The target is a Dabb family protein from Cyanobacteriota.

Target sequence: MNVYSILLTGLTLGSFSVSLPVSREVQRRHANSSIVRHIVLVDLKPEVSQAEIDELVEVGLYQLQKIPGVLTLEFGETARDDRPVHIGDYDLAIYMEFENLADLDRYRSHPVHEDFVADYQHLWDGIRVLDFYGQSLDR

Starting nanobody, numbered sequentially: QVQLQESGGGLVQAGGSLRLSCAASGSISDKTIWTWYRQAPGKQREWVATMLSDGHPLYASSVEGRFTLSRDNAKNTVYLQMNSLKPEDTAVYYCNLRQGGKRYWGQGTQVTVSS

Modelled complex:
Amino acid sequence: MNVYSILLTGLTLGSFSVSLPVSREVQRRHANSSIVRHIVLVDLKPEVSQAEIDELVEVGLYQLQKIPGVLTLEFGETARDDRPVHIGDYDLAIYMEFENLADLDRYRSHPVHEDFVADYQHLWDGIRVLDFYGQSLDR
Amino acid sequence: QVQLQESGGGLVQAGGSLRLSCAASGSISDKTIWTWYRQAPGKQREWVATMLSDGHPLYASSVEGRFTLSRDNAKNTVYLQMNSLKPEDTAVYYCNLRQGGKRYWGQGTQVTVSS
Repeated sequence: MNVYSILLTGLTLGSFSVSLPVSREVQRRHANSSIVRHIVLVDLKPEVSQAEIDELVEVGLYQLQKIPGVLTLEFGETARDDRPVHIGDYDLAIYMEFENLADLDRYRSHPVHEDFVADYQHLWDGIRVLDFYGQSLDR
Repeated sequence: QVQLQESGGGLVQAGGSLRLSCAASGSISDKTIWTWYRQAPGKQREWVATMLSDGHPLYASSVEGRFTLSRDNAKNTVYLQMNSLKPEDTAVYYCNLRQGGKRYWGQGTQVTVSS
């Protein structure tokens, strides 16, 4: 059932916002047709040096890009945090793209990924992850 | 327990070569990562090169093409061949070994490149 049929009242002078929850049907279509974007924000321990960060990035780029299903892999650092809405309390960002969620799941369980995490997880205090579908104009 | 011993540092003229060694003693696994770092006086430590467990080497852009990693598994030793040395390569070079989620450090070996 689509929630679009819930809009039963005409416009009133007060704004009446219809929150249209994303249905499971819409989400399944996105899972089948949309590239999955995977963002990891890494909080490094205070004692981690720039040398260790450089190593982590180069090893990560080399090892993780070889995993089947990885379409895009980038490492980066915080670009700015001068607005209240910025998430700026991370030290390193990892951006990846996958054809679908199944490829992302296989990546996360891949032996190369597990070995990379085991070798380097001592450098971070934590991670925060965003996974989302992209929608853009067809080119 | 793992202990690392670096050797091969010294004084060399610009354009010269040195070979550093890092020998490990103790229980060494087959999933090891060997890394060279360096630190010049008054500067932050720099990543130089990493030998991955499959034998693949990675280099910092500042040394790529001039430095070469190699490994002798029978001796549990990694070598850093440093060619075309420049005064900016002057530093204490440190060996690091990762295995089993732990890191082990050598004491460092001095490399001085005179102009």

All structures and binding effects here are computed, not measured.

## Round 1: R98K

Binder R98, in CDR3, forms a salt bridge with target E55 and rests against Y120. What is the verdict on R98K?

Plainly beneficial, by prediction; this variant becomes the reference. Lysine keeps both contacts and adds target D119, although binder R103 loses its salt bridge to target E52. The slimmer cation may fit this acidic patch better.

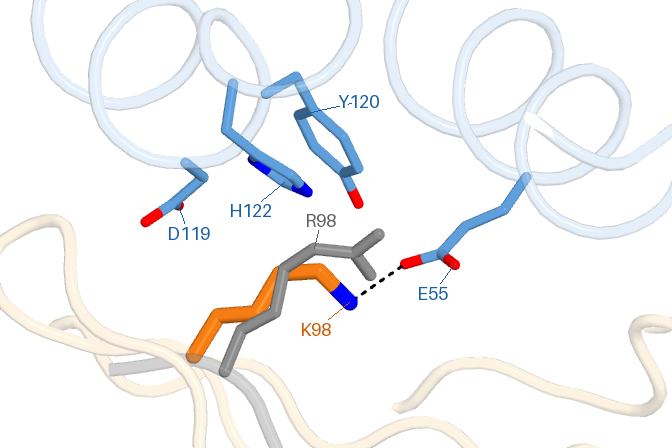
R98K near target E55, D119, Y120 and H122, with the old side chain gray, the new one orange and target residues blue. Dashes in these pictures mark polar contacts in a single prediction; the text goes by what most predictions agree on, which may be fewer bonds.

## Round 2: L52Q

Binder L52, in CDR2, lies against target V59, Y62 and Q63. Does L52Q raise, lower or preserve binding?

It sharply lowers predicted binding. Glutamine hydrogen-bonds to Q63 but leaves V59, and binder K31 and T35 lose polar contacts. This patch probably needs nonpolar cover.

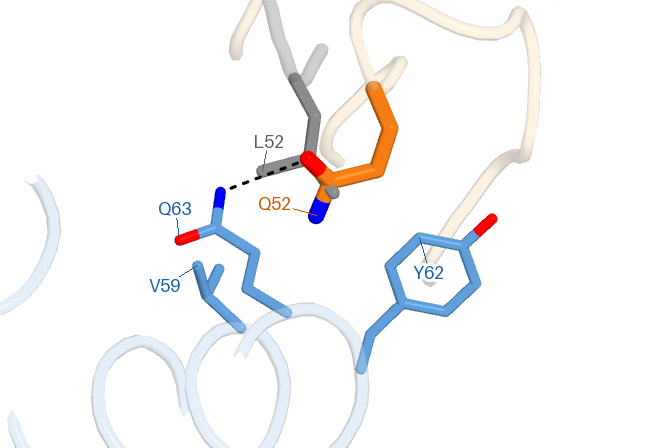
L52Q with target V59, Y62 and Q63.

## Round 3: T35V

Binder T35, in CDR1, touches and hydrogen-bonds to target E55. How does T35V compare with the reference?

It is predicted to underperform badly. Valine, similar in size, still touches E55 but lacks a hydroxyl, likely leaving the carboxylate short of a partner.

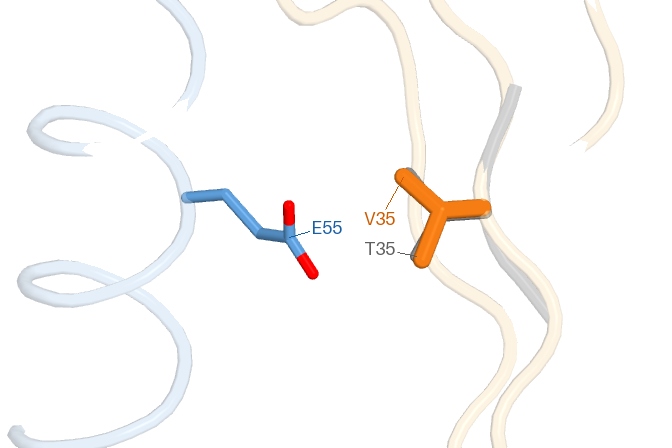
T35V with target E55.

## Round 4: L58F

Binder L58, in CDR2, contacts target V59 and Y62. Does the L58F variant outperform the reference?

No; it is predicted to do far worse. No reliable binding pose emerges, so the cause is uncertain, but the ring may be too bulky.

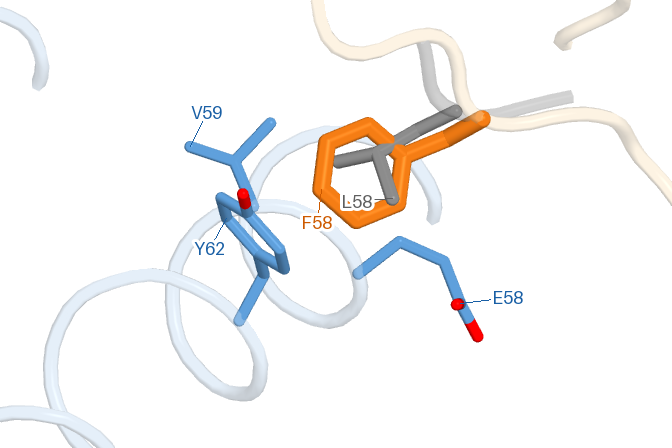
L58F with target E58, V59 and Y62.

## Round 5: L52G

Binder L52 covers target V59, Y62 and Q63. Does binding survive L52G intact?

No, predicted binding weakens greatly. The complex cannot be modelled with confidence; removing the side chain presumably strips the same nonpolar cover that glutamine failed to supply.

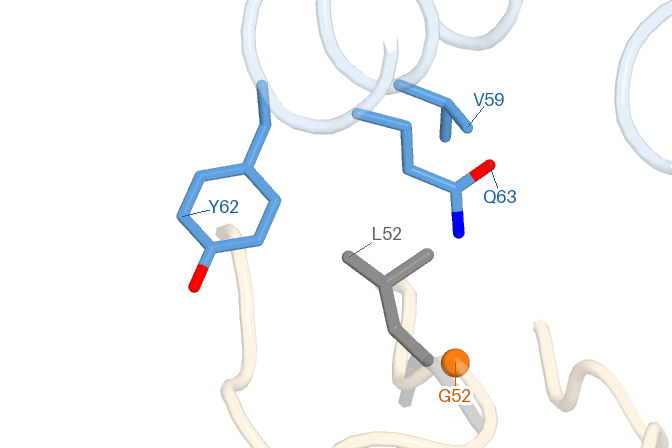
L52G laid onto the reference pose, with target V59, Y62 and Q63.

## Round 6: R103P

Binder R103, in CDR3, leans on and hydrogen-bonds to target H122. What is the verdict on R103P?

A clear predicted benefit, making this the reference. Proline keeps the H122 contact without the hydrogen bond. Binder K98 shifts from target D119 to H122, binder I33 regains D119, and binder Y37 reaches target E52. Removing the long arginine may let its neighbors settle.

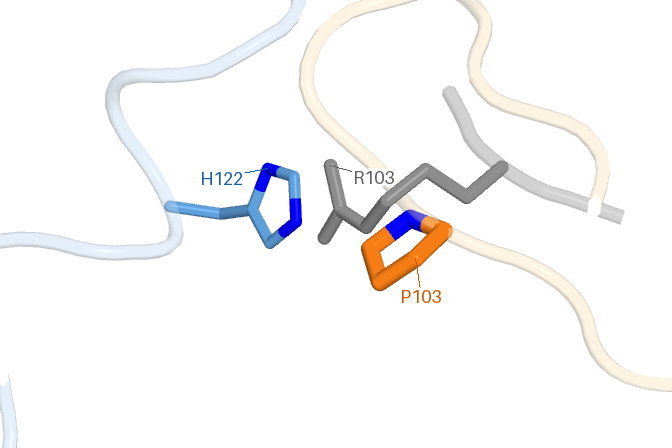
R103P with target H122.

## Round 7: G101L

Binder G101, in CDR3, only grazes target A118 and H122. Does G101L raise, lower or preserve binding?

It plainly lowers computed binding. Leucine merely brushes those residues and Q121, while binder I33 loses target D119. The loop may depend on glycine's flexibility.

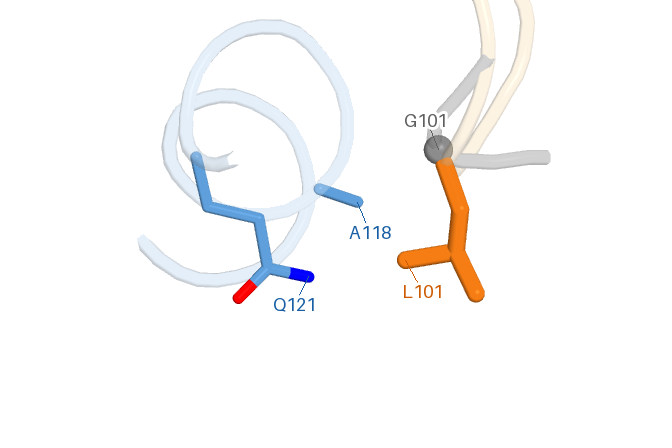
G101L with target A118 and Q121.

## Round 8: T35D, K98L, G101F

Binder T35 and K98 both engage target E55, K98 also touches Y120 and H122, and binder G101 skims A118 and H122. How do T35D, K98L and G101F together compare with the reference?

They are expected to fall far short, and yield no trustworthy pose. Placing an acid beside E55 while removing its cationic partner could be costly, but the three effects cannot be separated.

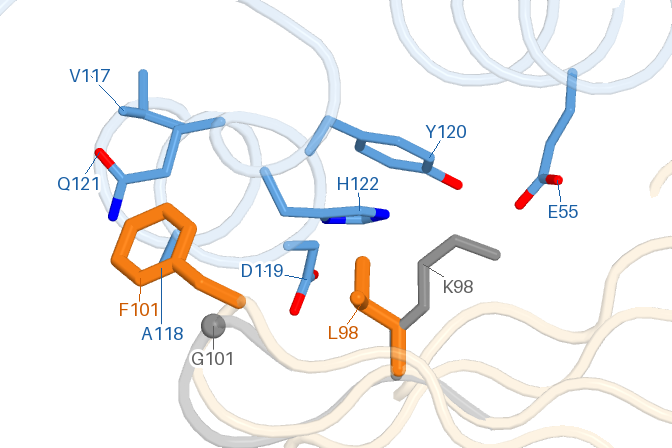
K98L and G101F laid onto the reference pose, with target E55 and residues V117 through H122.

## Round 9: T32N

Binder T32, in CDR1, makes no lasting target contact. Does the T32N variant outperform the reference?

No; predicted performance is on par. Asparagine also stays off the target, which probably explains the tolerance.

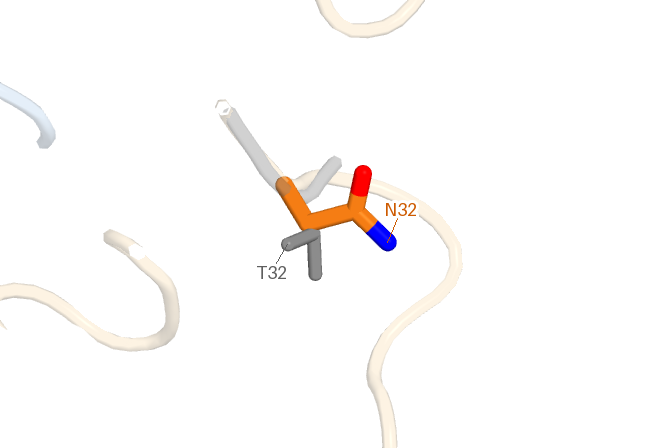
T32N, with no target residue close enough to draw.

## Round 10: P103V

Binder P103 sits against target H122. Does binding survive P103V intact?

Yes, predicted binding holds steady. Valine also meets H122, suggesting that proline's ring is not essential.

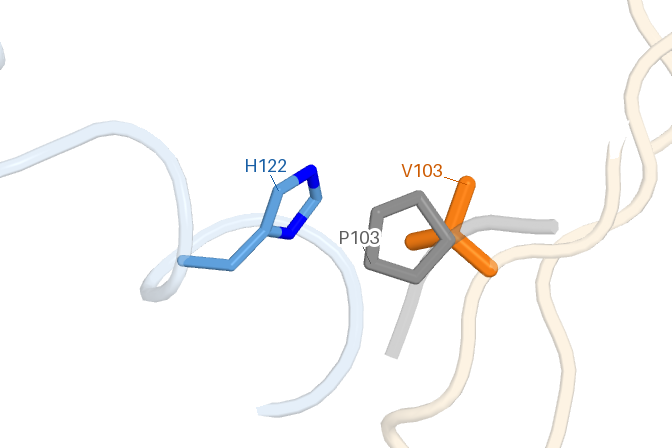
P103V with target H122.

## Round 11: I33S, T35R, G101T

Binder I33, in CDR1, touches target D119; binder T35 hydrogen-bonds to E55; and binder G101 brushes A118 and H122. What is the verdict on I33S, T35R and G101T combined?

Strongly detrimental in the prediction. S33 and T101 make no steady contact. R35 forms a salt bridge with target E55 and hydrogen-bonds to Y120, but binder Y37 and K98 lose their bonds to E55. Arginine may displace these partners, though no single substitution can be blamed.

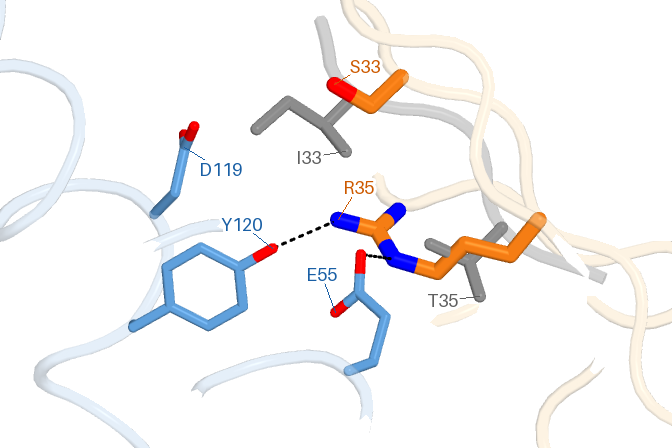
T35R and I33S with target E55, D119 and Y120.

## Round 12: W34R

Binder W34, in CDR1, has no stable contact with the target. Does W34R raise, lower or preserve binding?

It preserves predicted binding. Arginine makes no stable contact either, so the target probably senses little of the change.

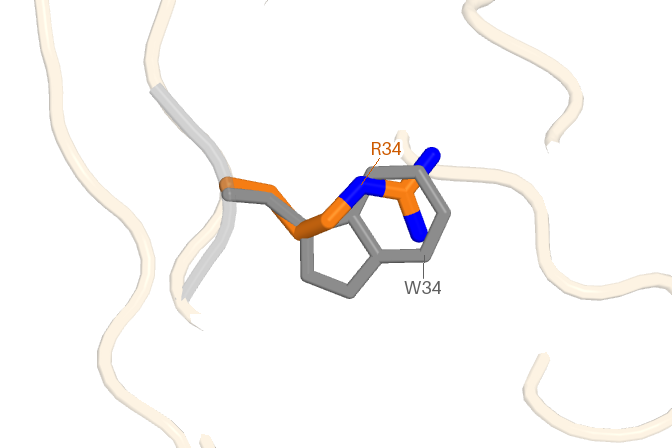
W34R, with no target residue near enough to show.

## Round 13: L52I

Binder L52 nestles against target V59, Y62 and Q63. How does L52I compare with the reference?

It is predicted to roughly match it. Isoleucine keeps all three contacts, apparently supplying the nonpolar bulk that glutamine and glycine lack.

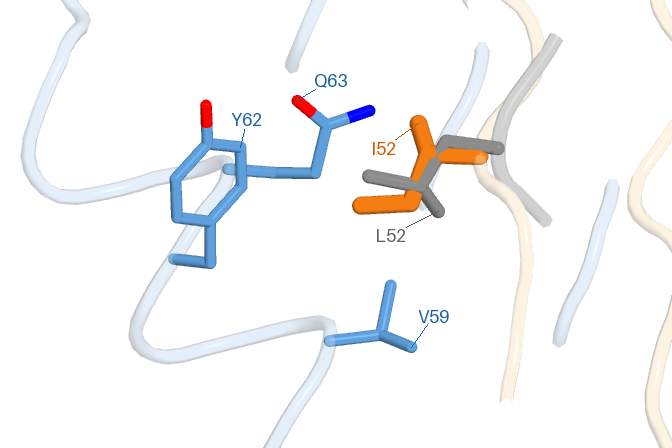
L52I with target V59, Y62 and Q63.

## Round 14: D30S, K31H, W34R

In CDR1, binder K31 forms a salt bridge with target D115, while D30 and W34 have no steady contacts. Does a variant with D30S, K31H and W34R outperform the reference?

Yes, it is predicted to be clearly better and becomes the reference. H31 gives up the salt bridge but touches both D115 and D119, hydrogen-bonding to the latter. S30 and R34 stay off the target. Histidine's new contacts may help, as may shedding an acid near an acidic surface. W34R alone was neutral, but credit cannot be assigned within the trio.

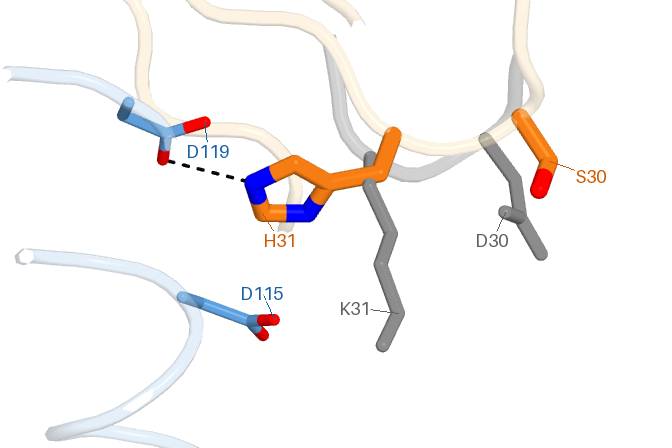
K31H and D30S with target D115 and D119.

## Round 15: P103E

Binder P103 still rests on target H122. Does binding survive P103E intact?

Yes, computed binding is about unchanged, so the reference stays. Glutamate touches and hydrogen-bonds to H122 but lies near the like-charged target E52, and these effects may cancel.

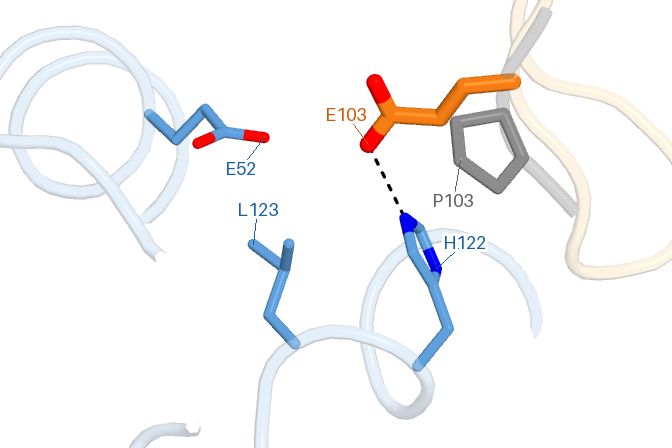
P103E with target E52, H122 and L123.

## What the target wants

The best design, from round 14, carries D30S, K31H, W34R, R98K and R103P and is predicted to bind far better than the starting nanobody.

Final sequence: QVQLQESGGGLVQAGGSLRLSCAASGSISSHTIRTWYRQAPGKQREWVATMLSDGHPLYASSVEGRFTLSRDNAKNTVYLQMNSLKPEDTAVYYCNLKQGGKPYWGQGTQVTVSS

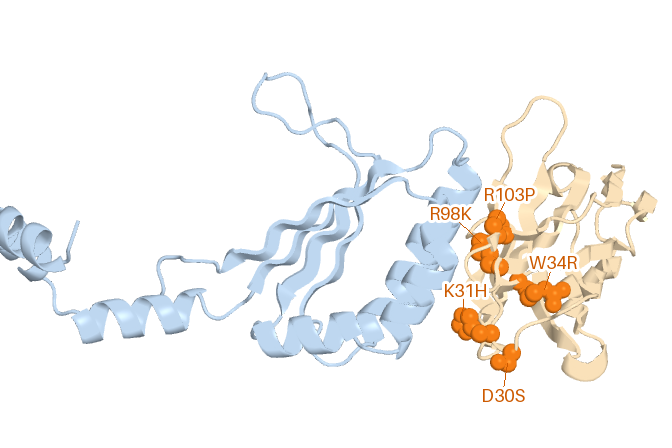
The final complex, with the target pale blue, the binder pale orange and side chains that differ from the start as orange spheres.

The predictions favor surrounding target E55 with a hydroxyl at binder position 35, the Y37 hydrogen bond and lysine at 98. Over target V59 and Y62, they favor medium aliphatic side chains: leucine or isoleucine at binder 52 and leucine at 58. Binder H31 and I33 meet target D119, with H31 also reaching D115. Against target H122, proline, valine and glutamate serve about equally at binder 103, where proline beats arginine. Binder Y37, R45, W47 and H56 also line the interface but are never varied, while positions 32 and 34 tolerate the changes tried.

The predictions argue against losing the hydroxyl at 35, glutamine or glycine at 52, phenylalanine at 58, replacing G101 with leucine, and adding a salt bridge at the expense of E55's existing partners.